# Single mutations in a minibinder against an IstB-like ATP-binding domain

The binder covered a largely helical surface on an IstB-like ATP-binding protein domain-containing protein from Erysipelotrichales. Two target helices lay beside a loop rich in aspartate and the edge of a sheet, presenting a mixture of charged, aliphatic and aromatic side chains.

Target sequence: MEANEMKALSICERYAATFDSNDKYGLLLHCAADSTAECVSTITKVVSHLGSSIVQADSLTICKNLQMPSGKSSREYKRLLSCDLLIIERLDALLDSSSDVYMVEHIYAVIDGRYKSGKPMVVTIDHDPMSLRDALQEQQQRILDRILERCYPIA

Starting minibinder, 66 residues: MISPEQNRAQLALLEEDEDADLIKKFRRLVESGAPEEELAPLREKLARLKEKFREKRAAIRARFER

Backbone model:
């Protein structure tokens, strides 16, 4: 395992061990895919065993769930907004140019809700954050900017 | 927006070696499915670490949010 990958895992271990659901800052993981998966698994296991609630979901799955009929979508919004830690995997897959406007609006509503309430998020992307930002349209840039305001990028 | 300087300072706090053995022991016990009687003492130690970390985190933010 490369030194950078061991450093990222160590940061994630300490973040998880010191997790405070009242702290608004999270992490933006943009490591190699297997390193990112190991980091997310570590955060999930440690945070949950310290008593905090976690929702972990792929960004496209979040959006598909929020397109369900209003009773189910309202419960899903509550779950995503009220958990102690929300982990959004592969946000870049959703922000890429092919997602329809309703999917983008759903993920924006979740991210904005957590941003305004000061609740932490851990987010993963497969790209360098600034390269991703430069490639996005203005609306999607605003979504990523909310993440960059609250999540420390880790490679 | 988090400035590069604030980001580096906060990540340096997350990179500290203090209590690293405690954190790794807790993680390993969690991964092995250890019983609650083994986990509970470590949670108490981690609660003290968490409070110390909260104080340091707040101090860093005070430097950058003025």

The binder's N-terminal loop and first helix ran from target Tyr152 toward Ile11 and Arg14. Its second helix lay across target Glu13, Val46 and Leu50, and its third passed Thr18, Asp20 and Asp23. Each candidate carried one mutation and was compared with the parent, the best design at that point. All structures were computed, so every effect on binding is a prediction, not a measurement.

## 1. Leu13Gln

Leu13Gln, in the binder's first helix, was predicted to impair binding severely. Leu13 had only grazed target Arg14, yet the candidate could not be placed on the target with confidence. So little contact did not explain the loss, although leucine may have supported the binder's own fold. The parent was retained.

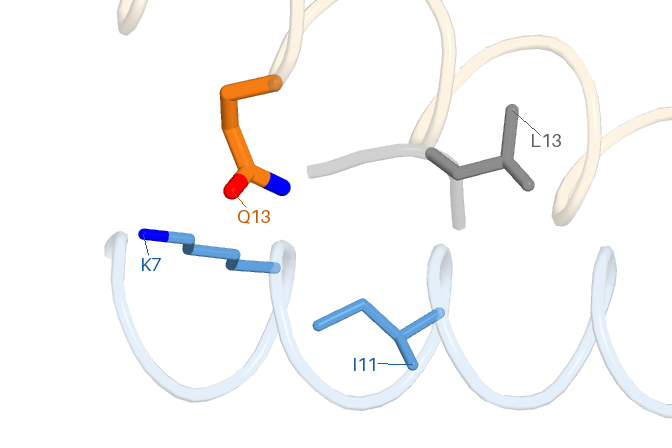
Leu13Gln laid onto the parent's pose near target Lys7 and Ile11, with the old side chain gray, the new one orange and target residues blue. In every panel, a dashed line is a polar contact in that particular model; the text follows the consensus of the predictions, so the two can differ.

## 2. Glu65Arg

Glu65Arg, in the C-terminal loop, was predicted to be neutral. The glutamate had marginal contact with target Tyr25, and the arginine made no persistent contact. Reversing the charge apparently mattered little at this peripheral site, and Glu65 stayed.

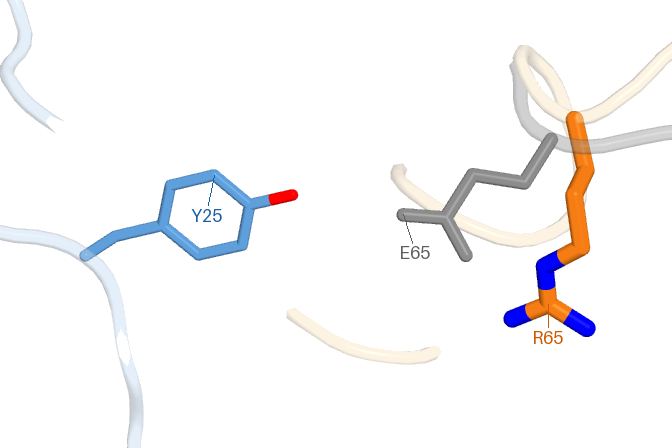
Glu65Arg beside target Tyr25.

## 3. Asp17Pro

With Asp17Pro, in the loop after the first helix, the modelled interaction got stronger. Both residues only brushed target Arg14, so direct contact did not account for the gain. Proline restricts the backbone and may have steadied a loop in which binder Glu16 and Glu18 formed backbone hydrogen bonds to that arginine. This candidate became the parent.

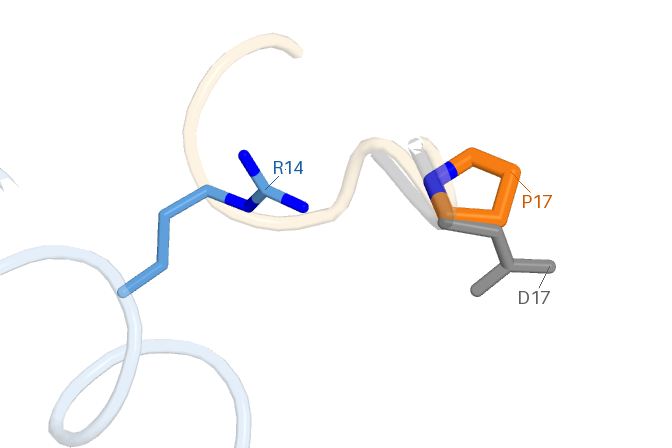
Asp17Pro beside target Arg14.

## 4. Glu16Ser

Glu16Ser, in the same loop, scored below the parent and was discarded. Serine kept the backbone hydrogen bond to target Arg14. Elsewhere, binder Lys50 gained packing on target Phe19, while binder Arg57 lost its salt bridge to target Asp20. The cause was unclear, though removing a negative charge near Arg14 may have contributed.

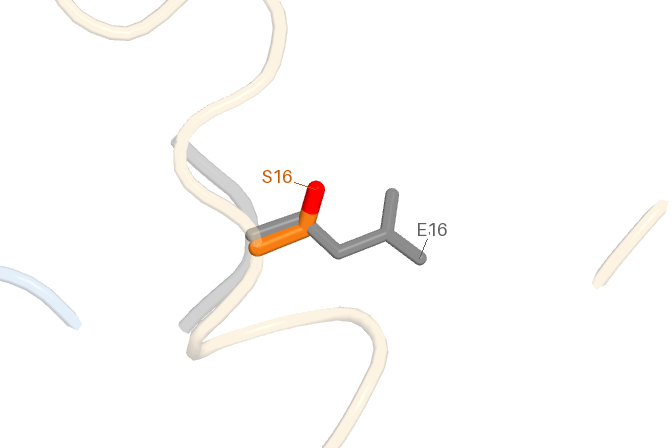
Glu16Ser, with no target residue close enough to be drawn.

## 5. Phe53Asp

Phe53Asp, in the third helix, was predicted to improve binding and was carried forward. Phenylalanine had packed against target Thr18. Aspartate preserved that contact and added a salt bridge to target Arg14, a pairing that an aromatic ring cannot make and the likely source of the gain.

Binder Lys50 picked up contact with target Phe19, and binder Arg57 lost its salt bridge to target Asp20 and its packing on Asp23. The Phe19 and Asp20 changes had also accompanied Glu16Ser, so they probably decided neither outcome.

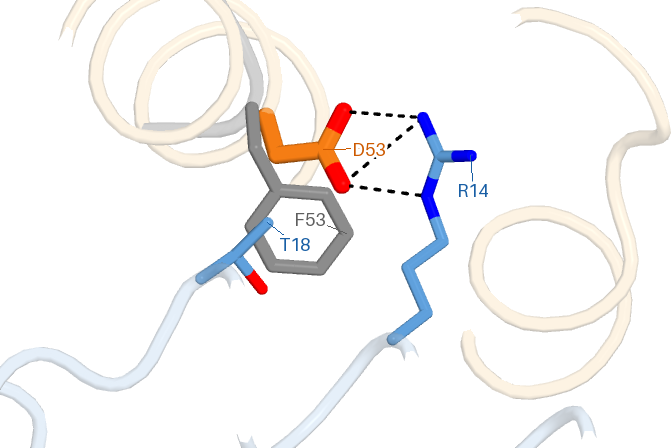
Phe53Asp with target Arg14 and Thr18.

## 6. Arg57Met

The modelled interaction got weaker with Arg57Met, one turn farther along the third helix. Arginine had formed a salt bridge with target Asp23, whereas methionine barely reached target Tyr152. Binder Leu14 also traded contact with target Tyr15 for Tyr152, and binder Asp53 lost its packing on target Thr18. The acidic target loop appeared to favor a positive partner, and Arg57 was kept.

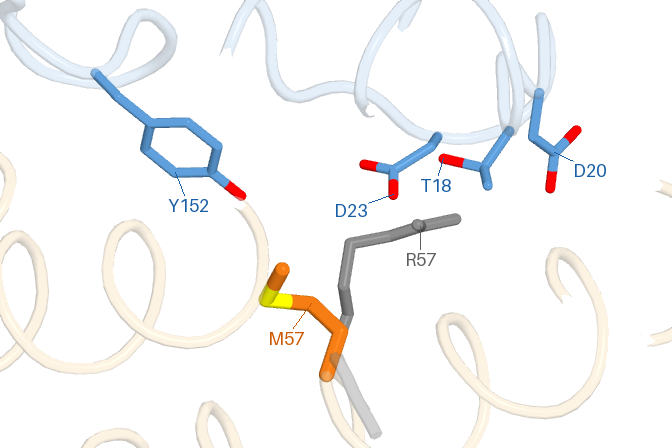
Arg57Met with target Thr18, Asp20, Asp23 and Tyr152.

## 7. Ile2Leu

Ile2Leu, in the N-terminal loop, scored level with the parent, which remained in place. Isoleucine had packed on target Tyr25 and the stretch from Glu149 to Tyr152, and its backbone had hydrogen-bonded to that of target Leu148. Leucine kept only the two tyrosine contacts and the hydrogen bond, suggesting that the remaining packing was dispensable.

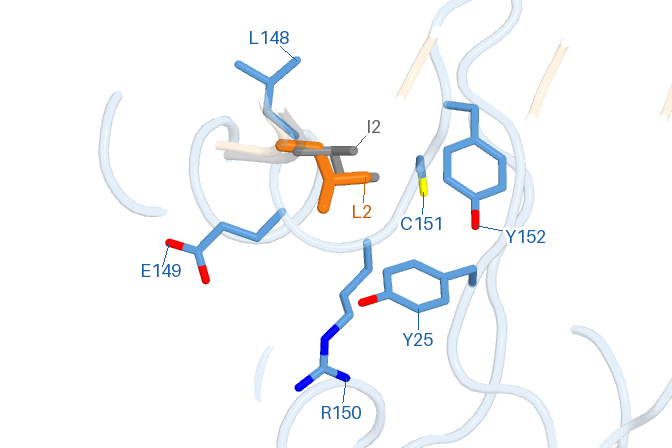
Ile2Leu with target Tyr25 and Leu148 through Tyr152.

## 8. Glu15Thr

Glu15Thr, at the end of the first helix, had no clear effect on predicted binding and was not adopted. Threonine still packed against target Lys7 and Ile11 but could not reproduce the glutamate's salt bridge to Lys7. That pair probably contributed little, as is common when water competes for charged groups.

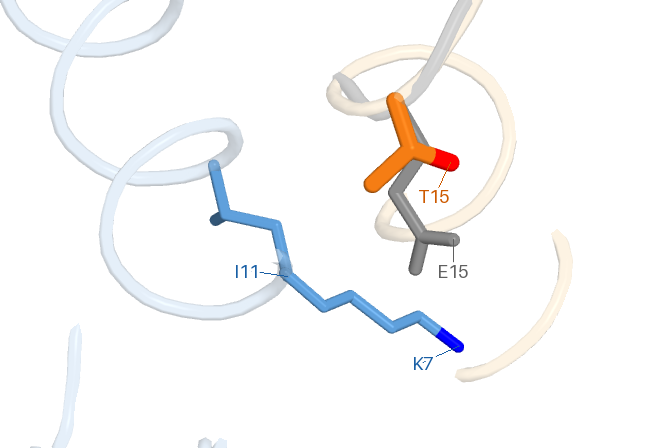
Glu15Thr with target Lys7 and Ile11.

## 9. Arg43Met

Arg43Met, in the third helix, left the modelled interaction essentially unchanged. Methionine preserved the packing on target Leu50 but lost arginine's hydrogen bond to the backbone of target His49. Binder Glu36 gained a hydrogen bond to His49 and binder Leu39 packed against it, which may have compensated. The parent kept Arg43.

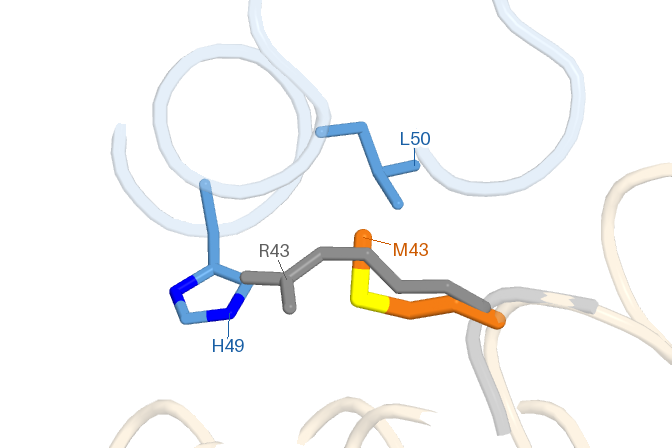
Arg43Met with target His49 and Leu50.

## 10. Arg61Tyr

Arg61Tyr, late in the third helix, was predicted to be beneficial and gave the next parent. Arginine had formed a salt bridge with target Asp23, packed on Tyr25 and hydrogen-bonded to Tyr152. Tyrosine hydrogen-bonded to Asp23 and packed on both Asp23 and Tyr25. Its rigid ring and hydroxyl plausibly suited a site that was both aromatic and polar.

The gain may also have been partly indirect. Binder Gln6 acquired hydrogen bonds to target Tyr25 and Tyr152, and binder Leu13 a backbone hydrogen bond to target Arg14. Binder Leu11 and Lys50 lost packing on target Ile11 and Phe19, respectively, and binder Glu15 lost its salt bridge to target Lys7.

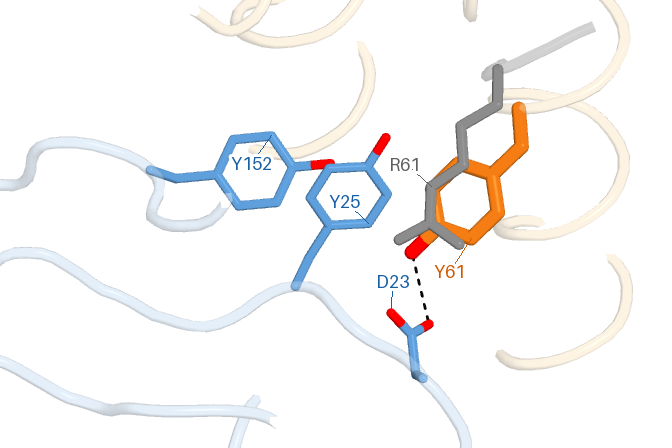
Arg61Tyr with target Asp23, Tyr25 and Tyr152.

## 11. Ile23Glu

Ile23Glu, in the second helix, scored far below the parent and was rejected. Isoleucine had packed on target Glu13, Arg14 and Ala17. Glutamate kept the latter two contacts and added a salt bridge to Arg14, but no longer packed on Glu13. Burying a carboxylate near that acidic residue probably cost more than the bridge returned. More distant contacts also went: binder Ile2 with target Cys151, and binder Gln6 and Asn7 with target Tyr152.

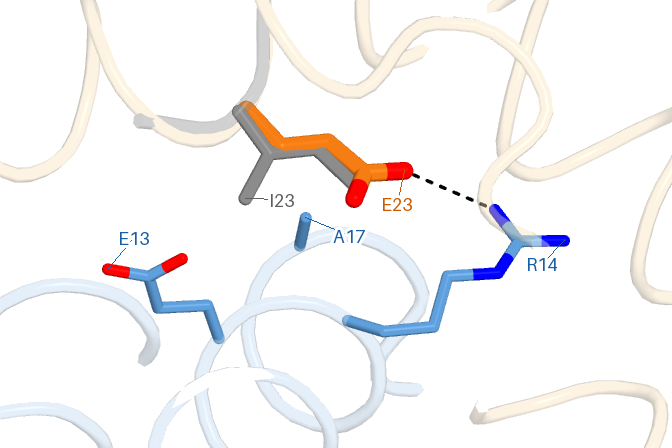
Ile23Glu with target Glu13, Arg14 and Ala17.

## 12. Lys50Arg

Predicted binding held steady with Lys50Arg, in the third helix. Lysine had packed on target Thr18 and Asp20 and hydrogen-bonded to the backbone of Phe19, while arginine packed on Ala17 and Thr18. Either long, basic side chain seemed acceptable, even without the hydrogen bond. Lys50 was retained.

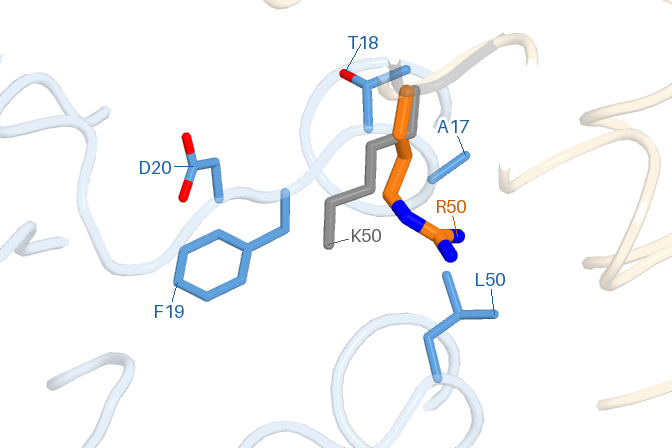
Lys50Arg with target Ala17, Thr18, Phe19, Asp20 and Leu50.

## 13. Phe26Leu

Phe26Leu, in the second helix, was predicted to be neutral and was not carried forward. Phenylalanine had packed on target Val46 and Leu50, and leucine packed on Ala17 and Leu50, so this nonpolar patch apparently did not require a ring. Binder Arg27 lost contact with target Val46 but gained packing on Leu9, a salt bridge to Glu38 and a hydrogen bond to Thr42. These may have offset the loss of the bond from binder Arg43 to target His49 and the packing of binder Lys50 on target Asp20.

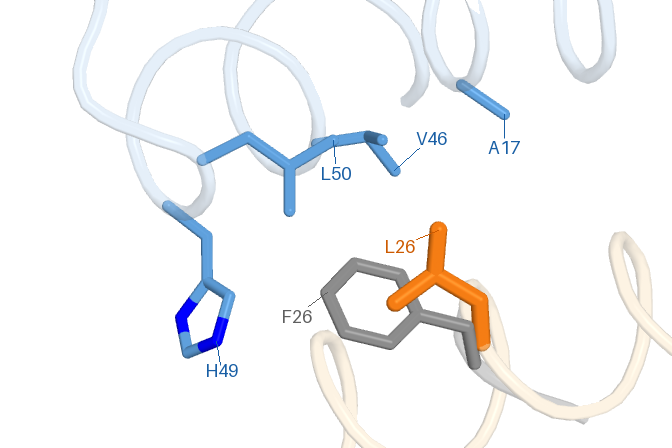
Phe26Leu with target Ala17, Val46, His49 and Leu50.

## 14. Ile2Met

Ile2Met was predicted to be strongly deleterious, and Ile2 stayed. Like leucine at this position, methionine packed only on target Tyr25 and Tyr152, but it also lost the backbone hydrogen bond to target Leu148. This suggested that the bond helped anchor the N-terminus, although the two mutations were made in different parents.

Binder Gln10 and Leu11 gained contacts with target Tyr152 as Gln6 and Asn7 lost theirs, and binder Glu16 lost a salt bridge to target Arg14. These shifts may have added to the damage.

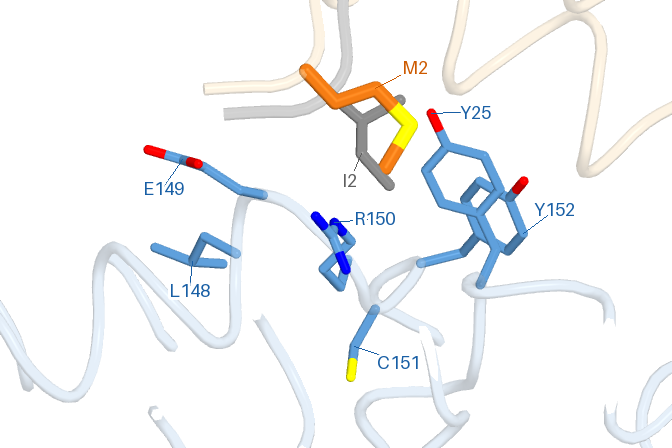
Ile2Met with target Tyr25 and Leu148 through Tyr152.

## 15. Tyr61Gly

Tyr61Gly weakened the modelled interaction. Glycine barely contacted target Tyr25 and gave up the tyrosine's packing and its hydrogen bond to target Asp23. It may also have loosened the helix. Scattered new contacts, including a hydrogen bond from binder Arg57 to the backbone of target Thr18, did not compensate, nor did the separation of binder Lys56 from the like-charged target Arg14. Tyr61 was kept.

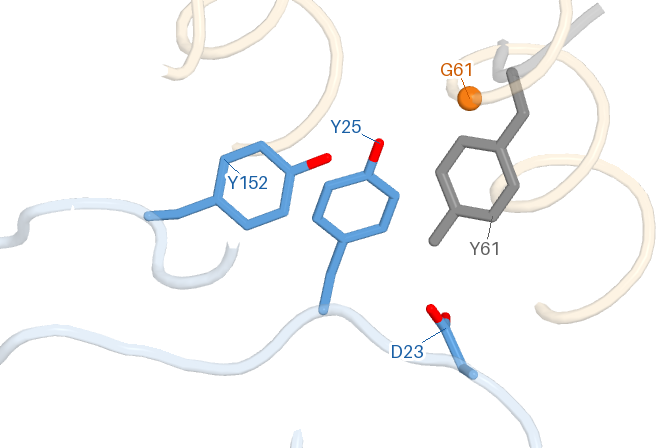
Tyr61Gly with target Asp23, Tyr25 and Tyr152.

## 16. Leu49Trp

With Leu49Trp, in the third helix, the modelled interaction got much weaker. Leucine had packed on target Thr18 alone, whereas tryptophan also reached Arg14 and Ala17. Further contacts appeared elsewhere, including a salt bridge from binder Glu15 to target Lys7. The contacts therefore did not explain the result, though the bulky indole may have crowded the region around Arg14. The candidate was dropped.

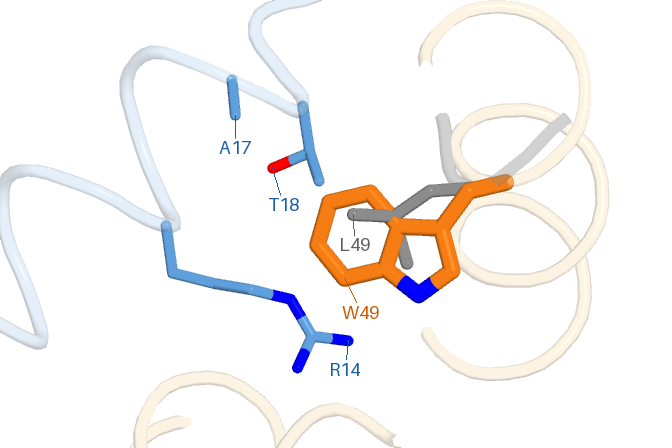
Leu49Trp with target Arg14, Ala17 and Thr18.

## 17. Leu13Phe

Leu13Phe was predicted to impair binding greatly, leaving the parent unchanged. Leucine's backbone hydrogen bond to target Arg14 gave way to a glancing contact. Binder Glu16 also lost its salt bridge to Arg14, while binder Leu11 regained packing on target Ile11. Since both polar glutamine and bulky phenylalanine fared poorly, leucine's size and nonpolar character may together have positioned this part of the binder.

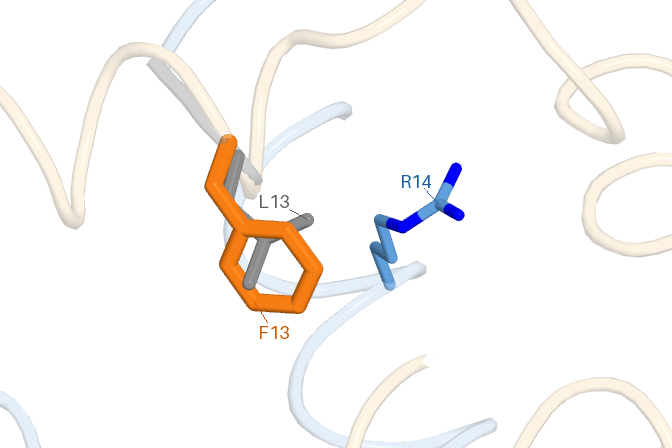
Leu13Phe beside target Arg14.

## The resulting design

The best design combined Asp17Pro+Phe53Asp+Arg61Tyr. It scored far above the starting design, and its interface was predicted with confidence.

Final sequence: MISPEQNRAQLALLEEPEDADLIKKFRRLVESGAPEEELAPLREKLARLKEKDREKRAAIYARFER

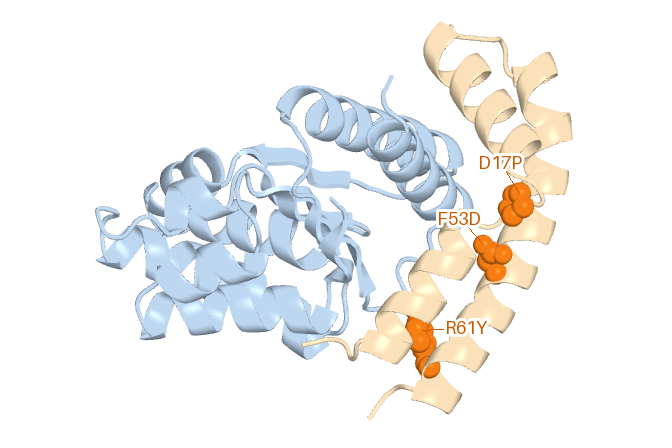
The final complex, with the target pale blue, the binder pale orange and the side chains that differ from the start shown as orange spheres.

## What the predictions favored

Target Arg14 was the center of the modelled interface, receiving backbone hydrogen bonds from binder Leu13, Glu16 and Glu18 and salt bridges from Glu16 and Asp53. Around it, the predictions favored leucine at binder position 13, glutamate at 16, proline at 17 and aspartate at 53. Position 23 did better with nonpolar isoleucine than with an acid, even one that paired with Arg14.

At target Asp23 and Tyr25, the preferred partners were a positive side chain at binder position 57 and tyrosine at 61. The sheet edge accepted isoleucine or leucine at binder position 2, both of which kept the backbone bond to target Leu148. The patch around target Leu50 accepted either phenylalanine or leucine at binder position 26. Binder positions 15, 43, 50 and 65 each tolerated the one alternative tried, although Glu65 made more contacts in the final model than when it was tested.

The predictions most strongly disfavored glutamine or phenylalanine at binder position 13, methionine at 2, glutamate at 23 and tryptophan at 49. Serine at 16, methionine at 57 and glycine at 61 carried smaller penalties. Added contacts alone did not ensure stronger predicted binding, and residues with little direct contact could still matter greatly.